# An antibody Fv against a muconolactone isomerase domain

The starting design is an antibody Fv that sits across a largely helical face of its target, the muconolactone isomerase domain-containing protein of a Saprospiraceae bacterium. Nothing here is measured: every structure and every effect on binding is a model's prediction.

Target sequence: MPLQYLVTFSIPQPVNDTFTALIPQQRYRVDELMQSGKIMTYSLTKDMSSLYVVFQVSEIEQLDRLIESLPLSKYMKWNFQELLFHLSTVDLPAISLN

Starting design: VH: QVQLQQSDAELVKPGASVKISCKASGYTFQLLTLHWAKQKPEQGLEWIGYIIATLGLTKYNEKFKGKATLTADKSSSTAYMQLNSLTSEDSAVYFCKRNLLFHWGQGTTLTVSS VL: DIQMTQSPASLSVSVGETVTITCRASENTNEDVAWYQQKQGKSPQLLVYANYKLKDGVPSRFSGSGSGTQYSLKINSLQSEDFGSYYCQHIGTSPTTFGGGTRLEIK

Here is the predicted structure of the unmutated complex.
Amino acid sequence: MPLQYLVTFSIPQPVNDTFTALIPQQRYRVDELMQSGKIMTYSLTKDMSSLYVVFQVSEIEQLDRLIESLPLSKYMKWNFQELLFHLSTVDLPAISLN
Amino acid sequence: QVQLQQSDAELVKPGASVKISCKASGYTFQLLTLHWAKQKPEQGLEWIGYIIATLGLTKYNEKFKGKATLTADKSSSTAYMQLNSLTSEDSAVYFCKRNLLFHWGQGTTLTVSS
Amino acid sequence: DIQMTQSPASLSVSVGETVTITCRASENTNEDVAWYQQKQGKSPQLLVYANYKLKDGVPSRFSGSGSGTQYSLKINSLQSEDFGSYYCQHIGTSPTTFGGGTRLEIK
Repeated sequence: MPLQYLVTFSIPQPVNDTFTALIPQQRYRVDELMQSGKIMTYSLTKDMSSLYVVFQVSEIEQLDRLIESLPLSKYMKWNFQELLFHLSTVDLPAISLN
Repeated sequence: QVQLQQSDAELVKPGASVKISCKASGYTFQLLTLHWAKQKPEQGLEWIGYIIATLGLTKYNEKFKGKATLTADKSSSTAYMQLNSLTSEDSAVYFCKRNLLFHWGQGTTLTVSS
Repeated sequence: DIQMTQSPASLSVSVGETVTITCRASENTNEDVAWYQQKQGKSPQLLVYANYKLKDGVPSRFSGSGSGTQYSLKINSLQSEDFGSYYCQHIGTSPTTFGGGTRLEIK
């Protein structure tokens, strides 16, 4: 049974050039994890201070490994909570128009 | 920089126990997962298990249940592996690593000799 | 549990040649495969993870590929520093397993 974790990252303010330079690599890695179903959602607050990510894993060890694989993770503090469920419009059936 | 420092080589007699340490330094995470592996010259690498040091949660390769016991001290970011009832088959280099992919410790050589 | 069958067990080759090492998994690993290089007396060093991603600092002559149950590490234009042992590892779910290793020797 898949496990779902909400991870809350705190982004240091102000961001520096080292952090900014890694944003393209971060976005690429996040896209890979979304395509493989390991990240369900990825949300940044408007003030750019907090990043919320829902991960889907088979065991909690995978969460640690996936977070470490994110280029920006070493520059952010984070905490996690296991979710009872995660439901979004992406998971709902849609009428096919093809 | 993340560093993993293992304890020094051990020479022990059959039947004894040994405790090998692995100290992680260079960052603090909510999860600190450390894996252990065994390598004999002729037998390659074997995964022993992991501990999530911040939670005390362990998982073992079935082959090593009863042989290895993984513990951790969260406050010092140090993991320990105790090996019991040592025989010559336990003579090997033992590695810790930060997680499955990255950062290996330097290895701890264990020699079990009468 | 997923078993990794690595081949060949050893290989004698010359500098400048191209080498391919393979690992077969007993089940689909969903591309969660890593490759390591180990020099004698040293810890293994990560070369490739997630099937094809090179660790920072690894030369581009190394590449990983494969899908399903079949995975390969390729070394183009072998250099003298590339001799040593190579291991694959399934890293998707516990227990994780290593391939039996490949000893790459100078001819």

Numbering runs sequentially along each chain, without an antibody numbering scheme. Binder residues are marked heavy or light, and all others belong to the target.

At the centre, heavy T33, H35, Y50, R98 and N99 meet a target helix bearing E61, D64 and E68, while heavy K59 pairs with target E59 in the adjoining loop. On one flank, heavy F29, Q30 and L31 lie against the strand around target W78. On the other, the light chain reaches target E32 and K38.

## The acidic helix and its flanks

Problem: Is heavy Y50→Q + heavy R98→Y a better binder than the starting design?

Solution: No, it is predicted to be far poorer. Heavy Y50 hydrogen-bonds to target E59 and rests on E61, while heavy R98 forms salt bridges with target D64 and E68. The mutant cannot be placed reliably. Losing a positive charge beside this acidic helix plausibly hurts, but either swap could be responsible.

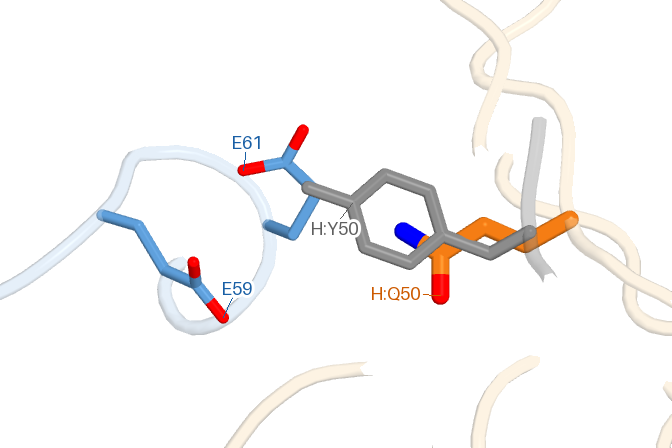
Heavy Y50→Q beside target E59 and E61, with the old side chain gray, the new one orange and target residues blue. Dashes in these pictures mark polar contacts in a single prediction; the discussion ignores those that don't recur across predictions.

Problem: Does heavy F29→S + light Y52→K weaken or strengthen the grip?

Solution: It strengthens the predicted grip, and both swaps carry forward. Heavy position 29 trades ring packing on target W78 for a serine hydrogen bond to D64. Light position 52 loses its hydrogen bond to target E32, and the lysine finds no lasting partner. The new bond or the added positive charge may suit this acidic surface.

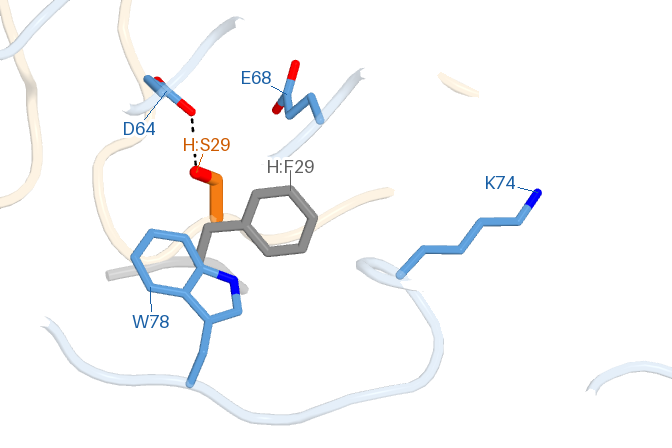
Heavy F29→S with target D64, E68, K74 and W78.

Problem: Does light T29→V + light S94→Y enhance binding over the best design so far?

Solution: No, modelled binding is about the same, and neither swap is kept. Light position 29 has no stable contact either way. Light S94 hydrogen-bonds to target E59, whereas tyrosine leans on E59 and bonds to E61. Losses elsewhere, including the salt bridge from light D32 to target K38, may offset the new contacts.

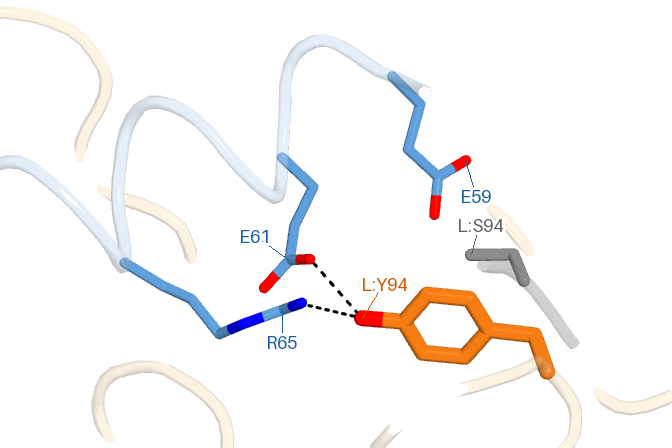
Light S94→Y with target E59, E61 and R65.

## The strand and the light-chain edge

Problem: Heavy Q30→S + heavy F102→S: gain, loss or wash?

Solution: A predicted wash, so neither stays. Heavy S30 retains the glutamine's packing on target W78, bonds to its backbone and also touches F80. Heavy position 102 exchanges packing on target E68 for a hydrogen bond. Extra hydrogen bonds need not help, since polar groups must give up water to make them.

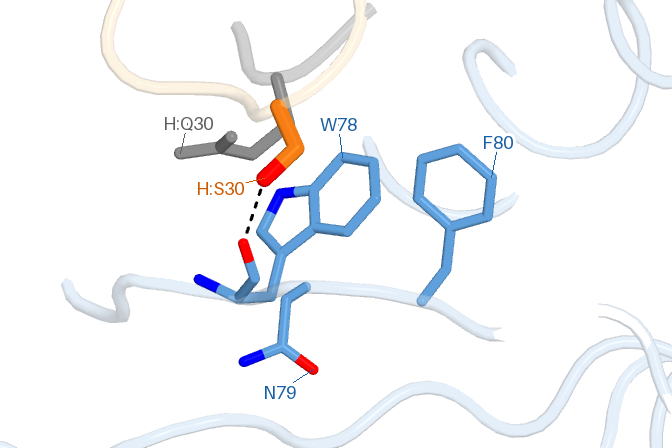
Heavy Q30→S with target W78, N79 and F80.

Problem: Does heavy Q30→P + light K53→Y make a better binder than the best design so far?

Solution: Yes, it is predicted to bind better, and both swaps stay. Heavy P30 covers target F80 as well as W78. Light K53 offers a salt bridge to target E32, while tyrosine hydrogen-bonds to E32 and lies against Y28, R29 and E32. Light K52 takes over the salt bridge, although heavy S29 loses its bond to target D64. Broader packing on both flanks is a plausible explanation.

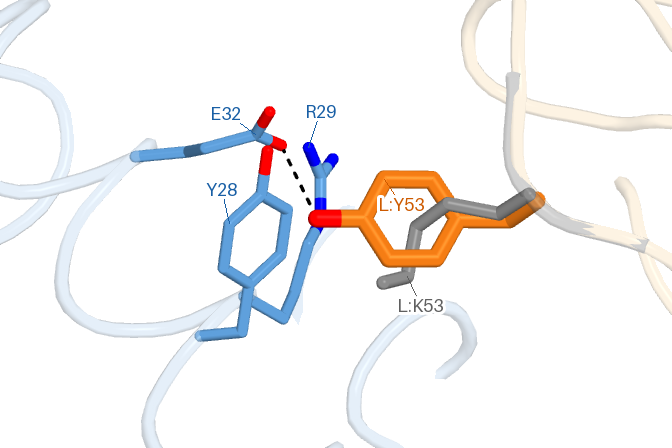
Light K53→Y with target Y28, R29 and E32, the old binder laid onto the new pose.

Problem: Does light D32→Y + light Y49→T loosen or tighten the hold?

Solution: It greatly loosens the predicted hold. The swaps remove the acid that pairs with target K38 and a framework ring that rests on target S69. No dependable pose emerges, so the new contacts are unknown and either loss could matter.

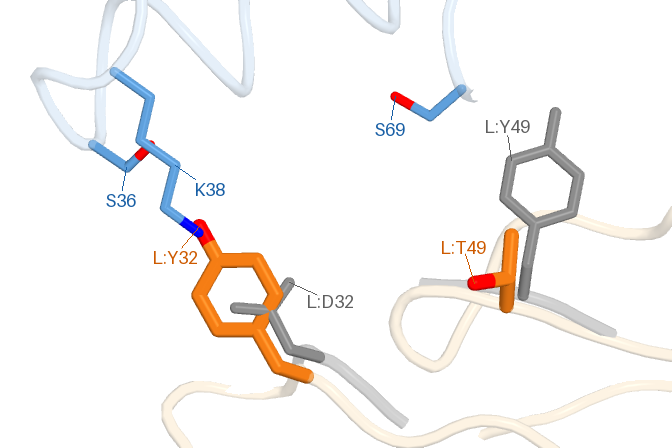
Light D32→Y + light Y49→T laid onto the earlier design's pose, with target S36, K38 and S69.

## Around target E61 and D64

Problem: Does heavy T33→V + light G92→S + light S94→Y enhance binding?

Solution: No, computed binding is essentially unaltered, and the mutant is set aside. Heavy position 33 replaces hydrogen bonding to target D64 with packing. Light position 92 loses its backbone bond to target R65. Light Y94 lies against target E59 and E61 and bonds to E61, where serine only grazes E59. The salt bridge to target K38 also goes, so gains and losses may cancel.

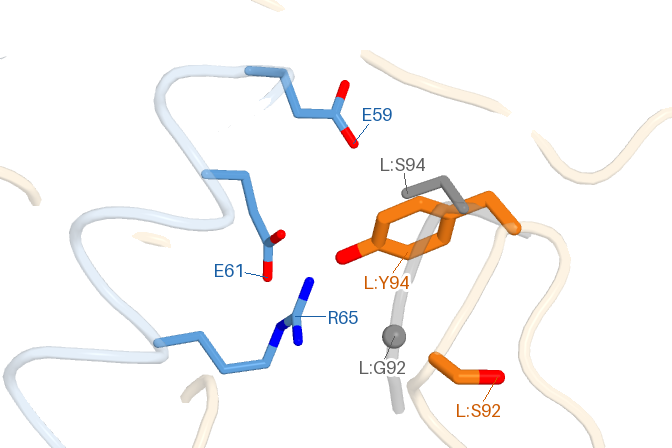
Light S94→Y + light G92→S with target E59, E61 and R65.

Problem: Is heavy H35→K + heavy I52→E a gain, a loss or a wash?

Solution: A large predicted loss, with no trustworthy placement. Heavy H35 touches and hydrogen-bonds to target E61, and heavy I52 sits against target I60 and E61. A glutamate here may be repelled by E61, and lysine, despite its favorable charge, may not fit the histidine's space.

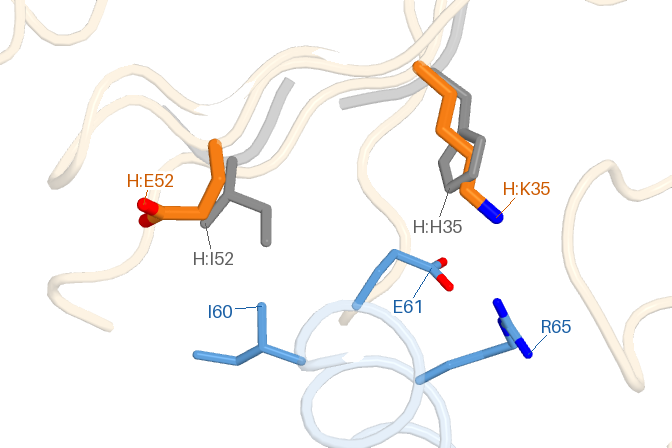
Heavy I52→E + heavy H35→K laid onto the earlier design's pose, with target I60, E61 and R65.

Problem: Does heavy T33→V + heavy L57→Y + light S94→T outperform the best design so far?

Solution: No, they are predicted to be on par, so nothing is adopted. Heavy V33 again trades hydrogen bonding for packing, here on target E61 and D64. Heavy position 57 loses a faint touch on target I60, while light T94 turns a marginal contact with target E59 into packing and hydrogen bonding. The hydroxyl of heavy T33 appears dispensable.

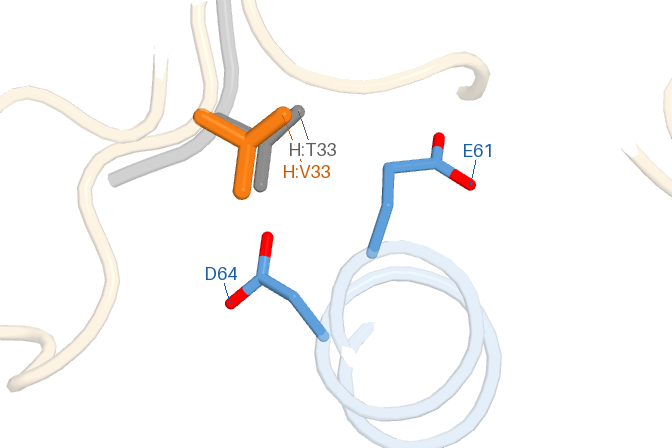
Heavy T33→V with target E61 and D64.

Problem: Does heavy T33→H + light D56→Q weaken or strengthen the grip?

Solution: It weakens the modelled grip. Heavy H33 touches target E61 and D64 and keeps a hydrogen bond to D64, but lacks the threonine's backbone bond. Light Q56 reduces a salt bridge with target K74 to a hydrogen bond. Heavy H35 and Y50 also lose their bonds to target E61 and E59, suggesting that the bulkier histidine disturbs its neighbours.

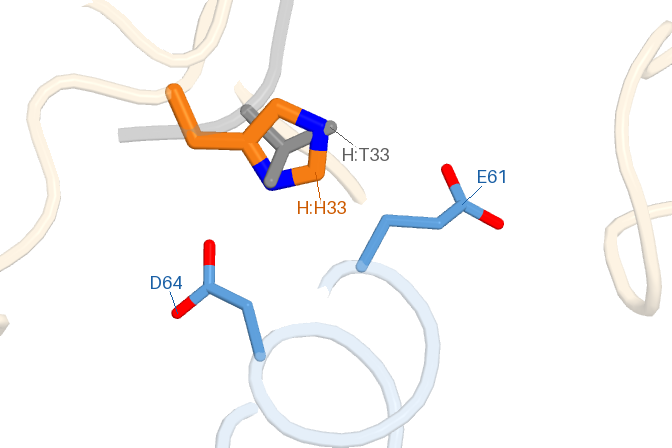
Heavy T33→H with target E61 and D64.

## Target K38 and the end of the helix

Problem: Does heavy Y27→K + light D32→Y improve binding?

Solution: No, predicted binding falls sharply, and the pose is uncertain. Heavy Y27 has no persistent target contact, whereas light D32 pairs with target K38. Both mutants carrying light D32→Y fare badly, which points toward that salt bridge, though heavy Y27 might also support its own loop.

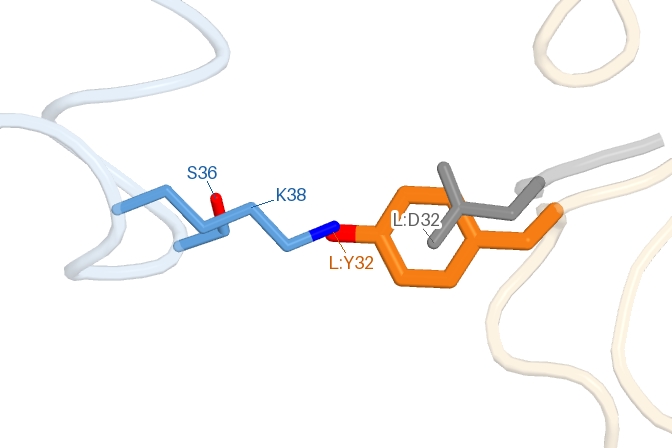
Light D32→Y laid onto the earlier design's pose, with target S36 and K38.

Problem: Heavy L101→Y + light D32→I: gain, loss or wash?

Solution: A large computed loss. Heavy Y101 preserves the leucine's contacts with target E68 and adds packing and a hydrogen bond at S69. Light I32, however, leaves target K38 without its salt bridge, and heavy Y50 and N99 lose bonds to target E59 and D64. Removing light D32 again accompanies a steep drop, although that change is not tested alone.

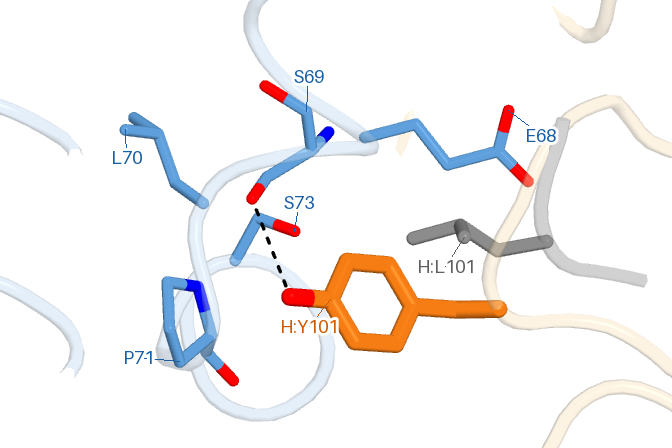
Heavy L101→Y with target E68, S69, L70, P71 and S73.

## The heavy loops over the helix

Problem: Is heavy Y50→R + light G92→L a better binder than the best design so far?

Solution: No, it is predicted to be poorer. Heavy R50 forms a salt bridge with target E61 but gives up the tyrosine's packing there and its bond to E59. Heavy H35 also loses its bond to target E61. Light L92 extends backbone bonding from target R65 to Q62 as well. Matching charge may be worth less here than the existing network.

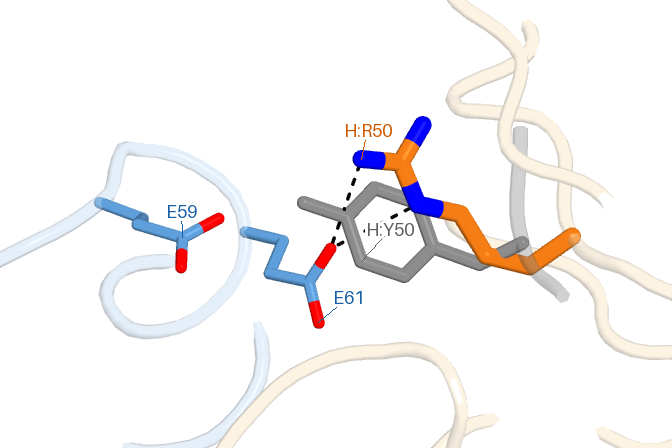
Heavy Y50→R with target E59 and E61.

Problem: Does heavy P30→Y + heavy T33→P loosen or tighten the hold?

Solution: It loosens the expected hold greatly, leaving no reliable pose. Heavy P30 rests on target W78 and F80, and heavy T33 bonds to target D64 through backbone and side chain. Proline at heavy position 33 has neither an amide hydrogen nor a hydroxyl to donate, and moving the proline may reshape the loop.

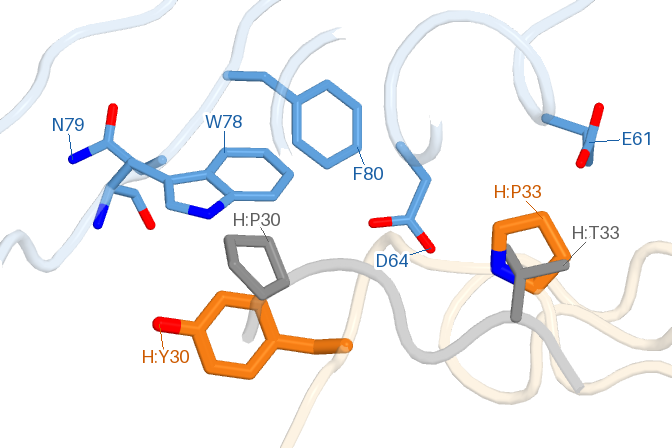
Heavy P30→Y + heavy T33→P laid onto the earlier design's pose, with target E61, D64, W78, N79 and F80.

Problem: Does heavy L32→P + heavy T33→V + light I91→V enhance binding?

Solution: Yes, it enhances predicted binding, and all three swaps carry forward. Heavy position 32 gives up a glancing contact with target D64. Heavy V33 nestles against target E61 and D64 in place of hydrogen bonding, and light V91 adds packing to the backbone bond with target R65. Heavy L31, N99 and L100 gain contacts with target L63, E61 and S69, respectively. Earlier mutants with heavy V33 come out level, so loop shaping by proline or the fit of light V91 may contribute, but neither is isolated.

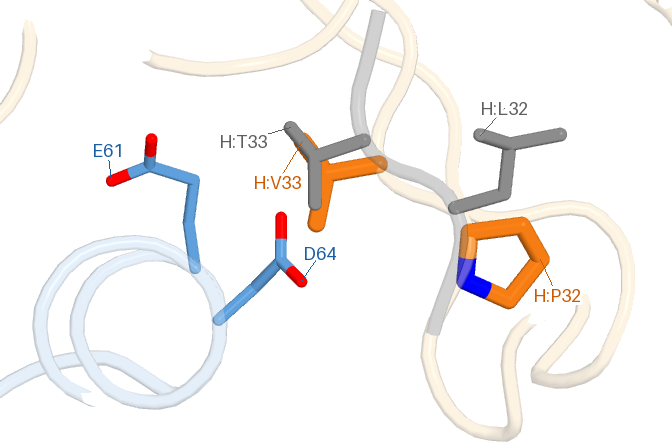
Heavy T33→V + heavy L32→P with target E61 and D64.

## The rim of the interface

Problem: Is heavy K59→E + light G92→R a gain, a loss or a wash?

Solution: A large predicted loss, and the mutant cannot be positioned with confidence. Heavy K59 pairs with target E59, so reversing its charge probably brings repulsion. Light G92 makes a backbone bond to target Q62, and arginine may alter that loop's shape.

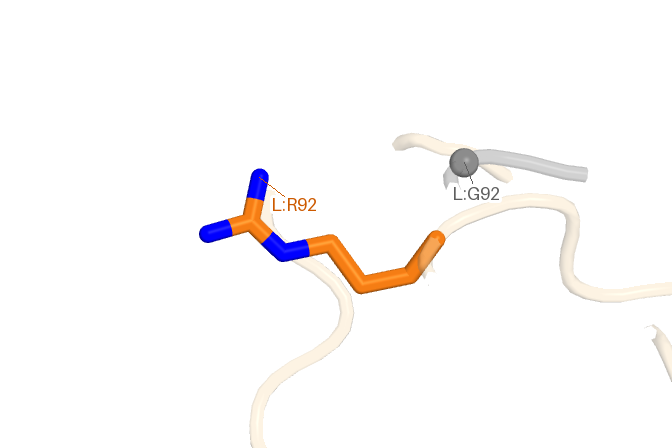
Light G92→R laid onto the earlier design's pose, with no target residue near enough to draw.

Problem: Does heavy L100→F + light Y49→D bind better than the best design so far?

Solution: No, the prediction puts them on par, and neither swap stays. Heavy F100 retains the leucine's contacts with target E68 and S69, but not R65. Light position 49 trades packing on target S69 for a salt bridge with R65. That may be offset as light Y53 lets go of target E32 and light D56 loses its pairing with target K74.

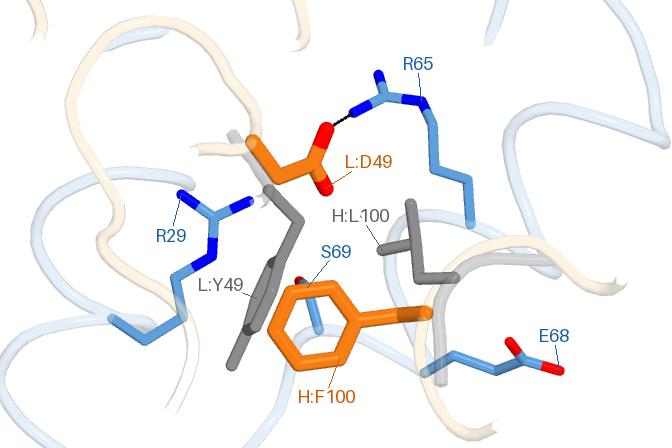
Heavy L100→F + light Y49→D with target R29, R65, E68 and S69.

Problem: Does heavy S29→I + heavy P30→Y weaken or strengthen the grip?

Solution: It weakens the predicted grip. Heavy S29 only brushes target D64 and W78, and isoleucine finds no steady partner. Heavy P30 spans target W78, N79 and F80, whereas tyrosine shifts to K77 and W78. Heavy Y50 also loses its bond to target E59. Both mutants with heavy Y30 do worse, suggesting that a large ring fits this site poorly.

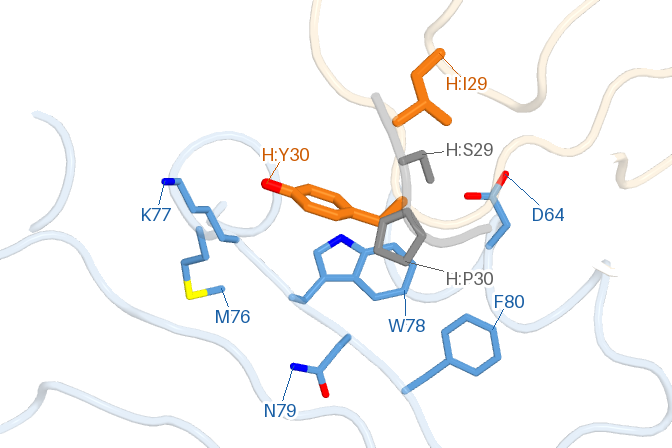
Heavy P30→Y + heavy S29→I with target D64, M76, K77, W78, N79 and F80.

## What this target wants

The best design overall carries heavy F29→S + heavy Q30→P + heavy L32→P + heavy T33→V + light Y52→K + light K53→Y + light I91→V. It is predicted to bind far better than the start, with a confidently modelled interface.

Final design: VH: QVQLQQSDAELVKPGASVKISCKASGYTSPLPVLHWAKQKPEQGLEWIGYIIATLGLTKYNEKFKGKATLTADKSSSTAYMQLNSLTSEDSAVYFCKRNLLFHWGQGTTLTVSS VL: DIQMTQSPASLSVSVGETVTITCRASENTNEDVAWYQQKQGKSPQLLVYANKYLKDGVPSRFSGSGSGTQYSLKINSLQSEDFGSYYCQHVGTSPTTFGGGTRLEIK

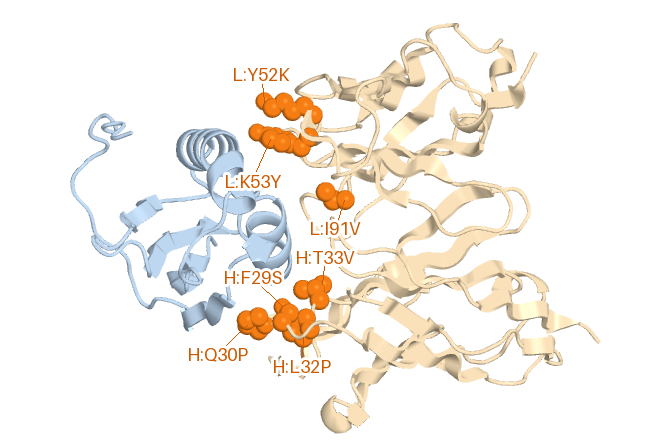
The whole final complex, with the target pale blue, the binder pale orange and side chains that differ from the start as orange spheres.

The predictions favor compact, nonpolar side chains along the first heavy loop: heavy P30 on the strand from target W78 to F80, heavy L31 between strand and helix, and heavy V33 against target E61 and D64. Around target E59, E61 and D64, they favor hydrogen bonding from heavy H35, Y50 and N99, with a positive charge at heavy K59. Heavy L100, L101 and F102 cover the helix around target E68.

On the other flank, the favored arrangement pairs light D32 with target K38, light K52 with target E32 and light D56 with target K74. Light Y53 lays a ring over target R29 and E32, and light V91 meets target R65.

The predictions argue against replacing light D32 or heavy Y50, placing acids near target E59 and E61, and using tyrosine at heavy position 30 or histidine or proline at heavy position 33. Light position 94 appears more tolerant. Because every mutant combines swaps, each of these preferences remains an inference.